An exposed β-strand poses a mixed chemical problem: its backbone offers hydrogen bonds that demand close alignment, while its side chains set greasy patches beside charged groups that favor water. The site considered here, on the damage-inducible protein DinB, was of this kind, with leucine and isoleucine lying among arginines and acidic residues. Single swaps in a 64-residue minibinder were each compared with the best design so far. All structures and binding outcomes were predicted by a computer model, and none was measured.

Target sequence: MPYDTLRVFRKHARNNRLANLRLHRACLQLSQEAFVARRVSFFPTIRATLNHIYTVDRFYIDALQGGTLGYAAFAEEQPFASMAALHGAQTELDEVLIAFVDGLDEDGLSALVNIHRGERIQLDRRDDILSHLFQHQTHHRGQVHAMLSGTAVKPPQLDEFIVGDDAQARKDEMDALGWKEDDLMFPARRPA

Starting binder sequence: MRLVRIIKKTFKTSQDREILRWVRAHQNAADAEGIRTGRDFVFSALFKEAGGRYYITITIKERD

In silico complex, binder last:
Amino acid sequence: MPYDTLRVFRKHARNNRLANLRLHRACLQLSQEAFVARRVSFFPTIRATLNHIYTVDRFYIDALQGGTLGYAAFAEEQPFASMAALHGAQTELDEVLIAFVDGLDEDGLSALVNIHRGERIQLDRRDDILSHLFQHQTHHRGQVHAMLSGTAVKPPQLDEFIVGDDAQARKDEMDALGWKEDDLMFPARRPA
Amino acid sequence: MRLVRIIKKTFKTSQDREILRWVRAHQNAADAEGIRTGRDFVFSALFKEAGGRYYITITIKERD
């Protein structure tokens, strides 16, 4: 059986959606005061950190799709004042990312990306940019997880969305999305 | 900013490794020249794709 190198990326896009869903459900329990409260972290609030994830995702996803949005993605550093608005916007973007990855083949994965950085353009491979995006997401979700420890909301487990043995642990999120386990474990290519 | 150099080359879409090595070599050369001369270079590389080919443009500019 040929190895399906795209399966790893399709799973990571789905892990990203599921991890954001669980983390956002926890953050939706926060009072607005707790959401914007200053804390000891790289970005000083849960609001700031989650908006940063969103704006960086917009920047990279637009570039991956051949766009030229560039630094306009950061025109507003914190475009969403409420967790509810942020959750809605991030959900839409996570679904765009899944659809983009599902449409790739191996040639599409190794293709180049122009990344507009103001006065310069960065040239990189799509697979390196996707890997960077997933690492960036995980990094900042970890910061939010740590900040939740200082709130009345218990930090949720965020590492249950990849391996088959965790199927029962992720059932609530899978049911909420209408996803079957095979949709996560063996995600099909879906050409655009 | 002032334009210092434009370098253009065409590759097959299968030559992504050769493209990135070539781009890095020019970037490293520009960085080294900037260090040696005290000049502040801004390095860009972009691609356009048509007909199974990548048209690569390297642009080196200098900050005032």

## Mutant 1: S44E

Ser44, on the binder's second strand, lay against target Arg120 and hydrogen-bonded to the backbone of target Ile121. With glutamate there, the mutant was far less likely to bind than the starting design, by the model. No reliable bound arrangement emerged. Glutamate might seem a good partner for arginine, but it probably could not replace the short-range hydrogen bond of the serine.

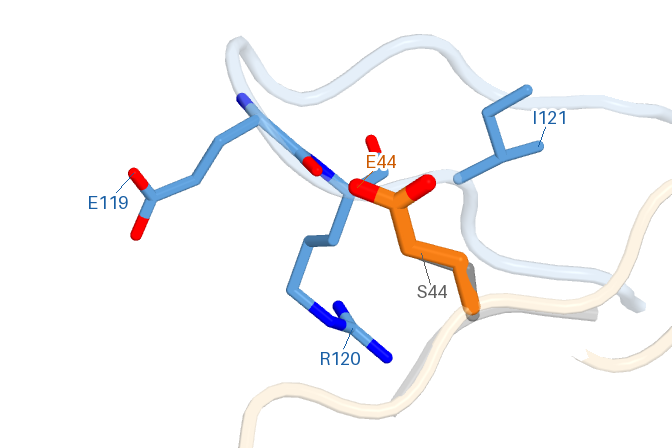
The S44E mutant is laid onto the earlier design's pose, with the old side chain gray, the new one orange and target Glu119, Arg120 and Ile121 blue. Here and below, any dashes link polar atoms that lie close in one sampled model; only those that persist from model to model count as bonds in the text.

## Mutant 2: Y54V

On the binder's third strand, Tyr54 rested against target Leu112. The swap to valine was expected to give a much weaker binder, and the model could not place this mutant with confidence. Although valine is hydrophobic, it may have been too short to reach the surface that tyrosine covered.

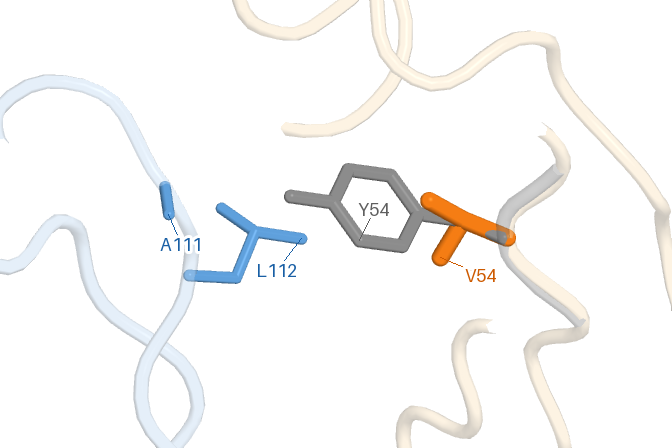
The Y54V mutant is superimposed on the earlier design's pose, beside target Ala111 and Leu112.

## Mutant 3: Q27W

Gln27, in the binder's first helix, only grazed target Arg120 and was swapped for tryptophan. The model rated the mutant less likely to bind than the starting design. Its position on the target was uncertain, so no contacts explained the result, though the bulky indole may have been hard to accommodate.

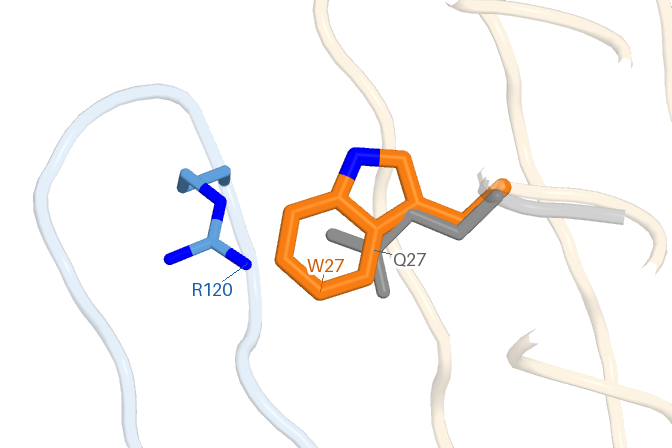
The Q27W swap is shown with target Arg120.

## Mutant 4: F47W

Phe47, on the binder's second strand, touched target Leu112, Val113, Asn114 and Leu123, and its backbone hydrogen-bonded to Asn114. A weaker binder was expected when tryptophan took its place. The complex was not confidently modelled, but the larger ring plausibly crowded a position where the backbone had to approach closely.

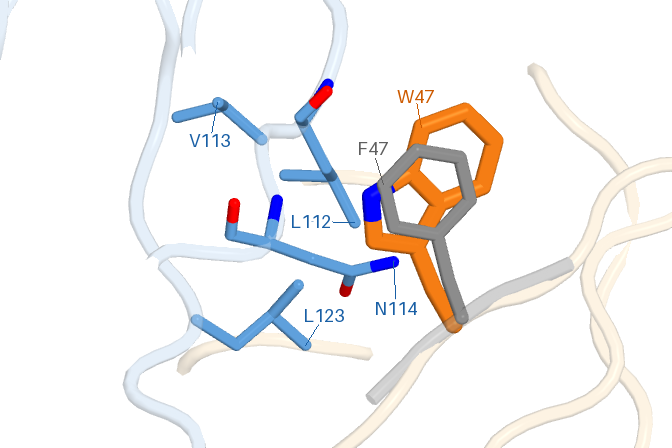
The F47W swap appears among target Leu112, Val113, Asn114 and Leu123.

## Mutant 5: A45I

Binder Ala45, also on the second strand, shared a backbone-to-backbone hydrogen bond with target Ile121 and touched target Leu123. Isoleucine made binding far less likely, by the model, and left no trustworthy pose. Paired backbones sit at a nearly fixed spacing, so a side chain too large for the available room could have forced them apart.

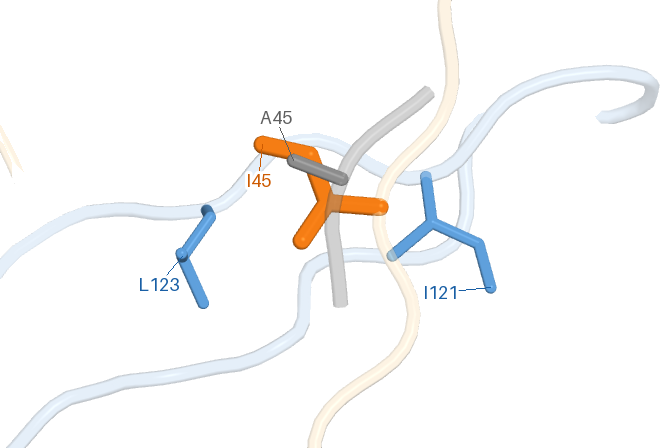
The A45I mutant is overlaid on the earlier design's pose, with target Ile121 and Leu123.

## Mutant 6: D16A

Asp16, in the binder's first helix, formed a salt bridge with target Arg125. Its alanine mutant was expected to be a stronger binder and became the best design so far.

The salt bridge was gone, but Ala16 now touched target Leu112, and binder Leu20 gained contacts with target Leu112 and Leu123. A small nonpolar residue probably let the helix settle onto these leucines, which appeared to be worth more than the charge pair.

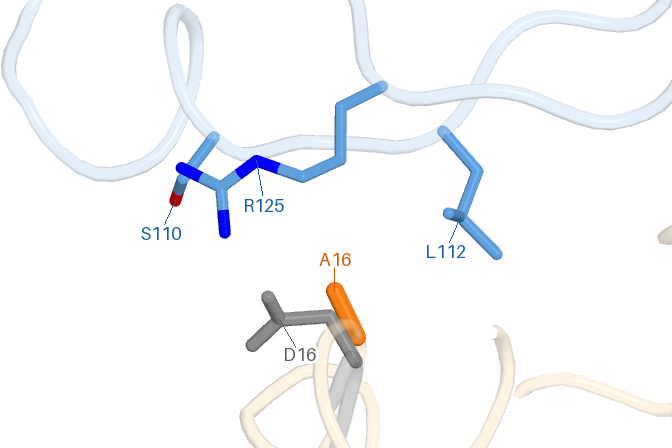
The D16A swap is shown near target Ser110, Leu112 and Arg125.

## Mutant 7: R17D

In the D16A design, the neighboring helix residue Arg17 had no consistent contact with the target and was swapped for aspartate. By the model, this mutant was more likely to bind, and R17D was carried forward with D16A.

Asp17 formed a salt bridge with target Arg125. Reversing the charge presumably replaced a repulsion with an attraction, giving Arg125 an acidic partner again while position 16 stayed nonpolar.

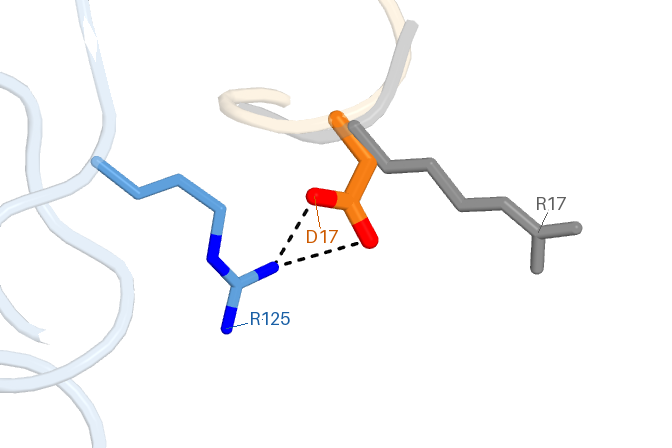
The R17D swap is drawn with target Arg125.

## Mutant 8: L20M

Leu20, in the binder's first helix, spanned target Leu112, Leu123, Asp124 and Arg125. With methionine, predicted binding was about as likely as for D16A/R17D, and leucine was retained. Met20 reached the same four residues, although binder Ala16 lost its contact with Leu112. A flexible hydrophobic side chain of similar size apparently did much the same job.

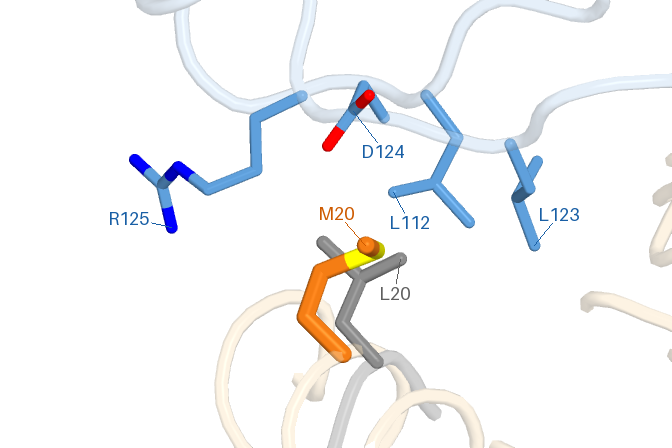
The L20M swap appears with target Leu112, Leu123, Asp124 and Arg125.

## Mutant 9: Y54N

Binder Tyr54, still lying against target Leu112, was swapped for asparagine. The mutant was expected to be a far weaker binder than D16A/R17D. Asn54 made no lasting contact with the target. Elsewhere, binder Leu46 gained a contact with target Asn114, and binder Phe43 lost its backbone hydrogen bond to target Arg120. As with valine, the likely fault was a side chain too short to cover Leu112.

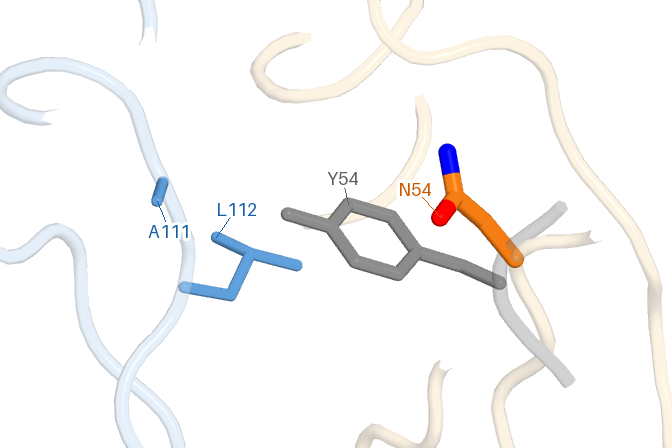
The Y54N swap is shown beside target Ala111 and Leu112.

## Mutant 10: R24Y

Tyrosine replaced Arg24, a residue of the binder's first helix that only brushed target Asp124. The model judged this mutant less likely to bind than the best design so far. Tyr24 nevertheless formed a hydrogen bond to Asp124, so the contacts did not explain the decline. In general, an exposed hydrogen bond can add little, because both partners give up bonds to water.

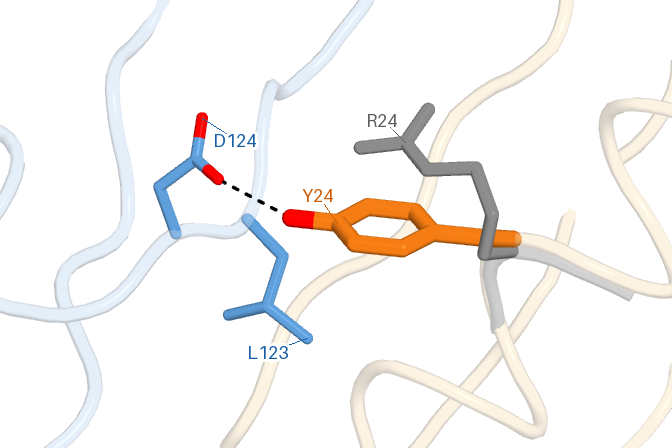
The R24Y swap is drawn with target Leu123 and Asp124.

## Mutant 11: F43E

Phe43, on the binder's second strand, hydrogen-bonded to target Arg120 through its backbone. The glutamate mutant was expected to bind about as well as the best design so far, and the swap was not kept. Glu43 made the same bond, which suggested that the side chain mattered little where the main chain supplied the contact.

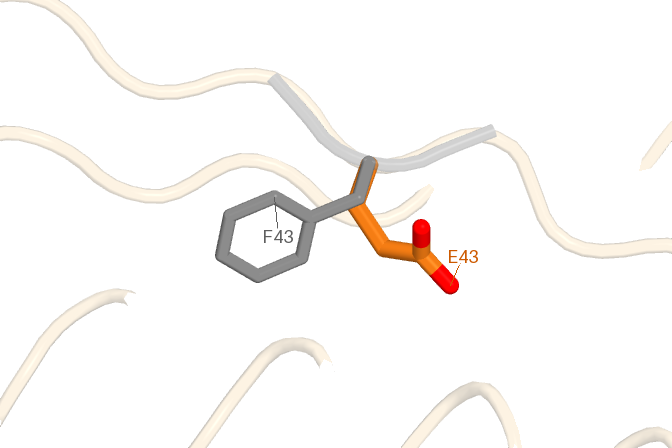
The F43E swap is shown with no target residue close enough to be drawn.

## Mutant 12: A45Y

Binder Ala45, paired with the backbone of target Ile121 and touching target Leu123, was swapped for tyrosine. A much weaker binder than D16A/R17D was expected. The model found no dependable placement for it. As with isoleucine, added bulk probably kept the two strands from meeting.

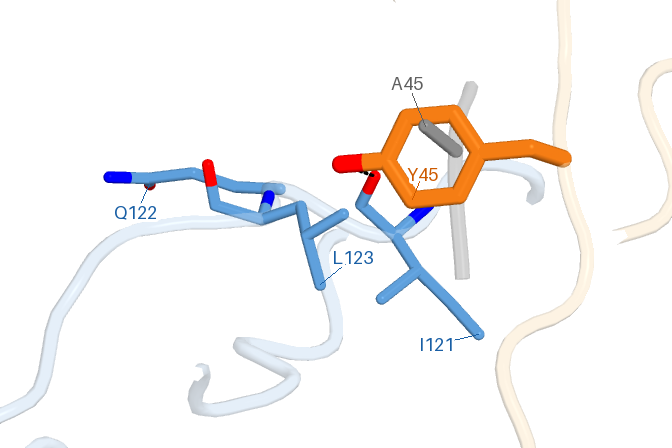
The A45Y swap appears with target Ile121, Gln122 and Leu123.

## Mutant 13: A45V

Valine, only two carbons larger than alanine, was placed at the same binder position next to target Ile121 and Leu123. By the model, binding was far less likely, and the bound geometry was again unresolved. Valine normally suits β-strands, so a tight limit on size was the simplest reading of all three swaps at Ala45.

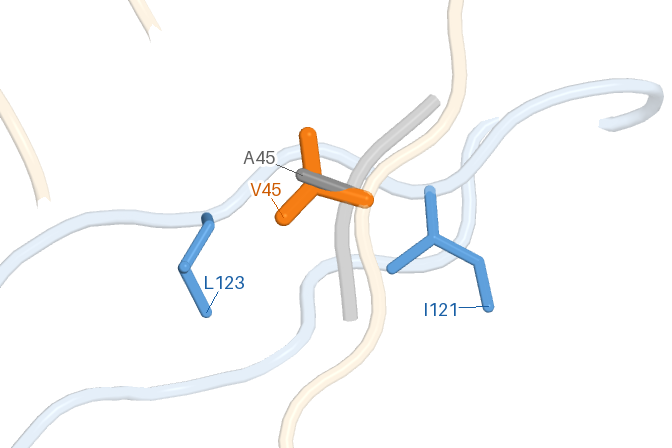
The A45V swap is shown with target Ile121 and Leu123.

## Mutant 14: F47A

Alanine replaced binder Phe47, which contacted target Leu112, Val113, Asn114 and Leu123 and made a backbone hydrogen bond to Asn114. The mutant was more likely to bind, by the model, making D16A/R17D/F47A the best design so far.

Ala47 kept the hydrogen bond and touched both leucines. Binder Leu46 gained a contact with target Asn114, while the backbone bond from binder Phe43 to target Arg120 was lost. Together with F47W, this suggested that a large ring hindered the seating of the strand, even though it touched more of the target.

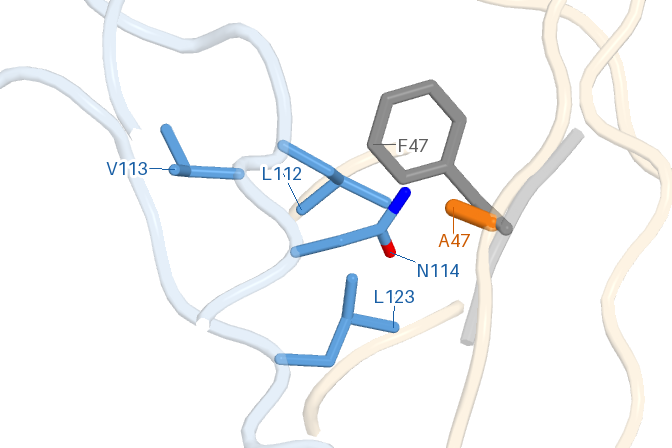
The F47A swap is drawn among target Leu112, Val113, Asn114 and Leu123.

## Mutant 15: V23I

Val23, in the binder's first helix, made only glancing contact with target Leu123. Lengthening it to isoleucine was expected to give a weaker binder than D16A/R17D/F47A. Ile23 did rest against Leu123, but side-by-side packing was lost between binder Leu20 and target Asp124, and between binder Ser44 and target Ile121. The extra carbon may have acted as a wedge, improving one contact at the expense of others.

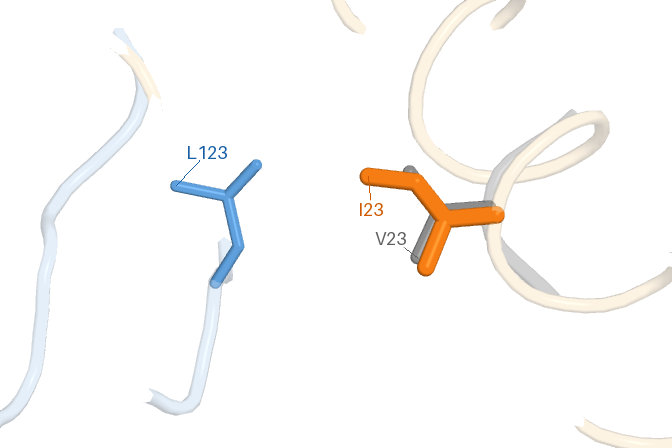
The V23I swap appears beside target Leu123.

## Mutant 16: Y54F

In the best design so far, binder Tyr54 both lay against target Leu112 and hydrogen-bonded to its backbone. The swap to phenylalanine, which removed only the hydroxyl, made binding less likely, by the model. Phe54 touched target Ala111 and Leu112 but lacked the hydrogen bond. The setback was milder than those of valine and asparagine in earlier designs, suggesting that both the ring and the hydroxyl contributed.

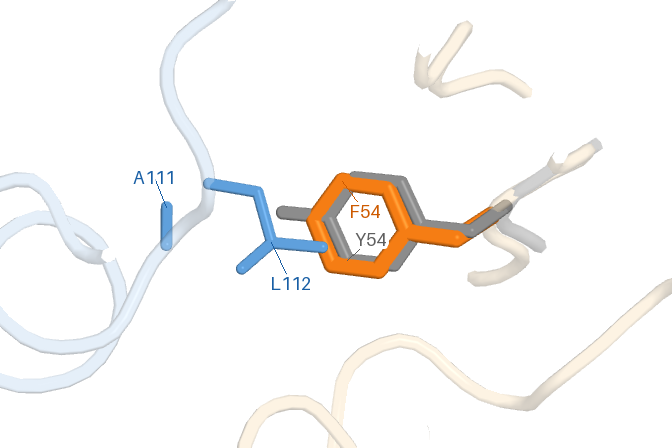
The Y54F swap is shown with target Ala111 and Leu112.

## The resulting design

The best design overall was D16A/R17D/F47A. It was expected to be a far stronger binder than the starting design, and its interface was modelled with confidence.

Final binder sequence: MRLVRIIKKTFKTSQADEILRWVRAHQNAADAEGIRTGRDFVFSALAKEAGGRYYITITIKERD

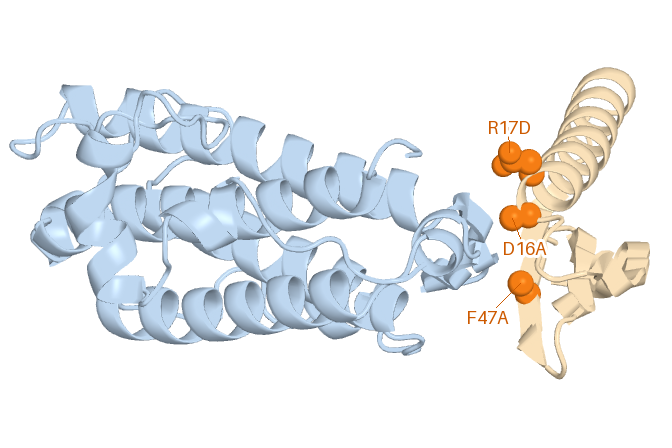
The whole final complex is shown with the target pale blue, the binder pale orange and the side chains that differ from the start as orange spheres.

The predictions favored a binder strand lying close against the target, with Ser44 and Ala45 hydrogen-bonded to the backbone of target Ile121 and Ala47 bonded to target Asn114. Small side chains did best at all three positions, whereas binder position 43 accepted either phenylalanine or glutamate. Binder Leu46 touched target Asn114 and Ile121, while binder Met1 and Arg63 met target Glu119, the latter through a salt bridge, but these residues were not varied.

Around target Leu112 and Leu123, the predictions favored a nonpolar helix face on the binder, with alanine at 16 and leucine or methionine at 20, alongside the unvaried Ile19. They also favored an acid at 17 to pair with target Arg125, and tyrosine at 54 to supply both a ring and a hydroxyl to Leu112. They disfavored anything larger than alanine tried at 45 or 47, glutamate at 44, short side chains at 54, and the filling of marginal contacts with isoleucine at 23 or aromatic rings at 24 and 27.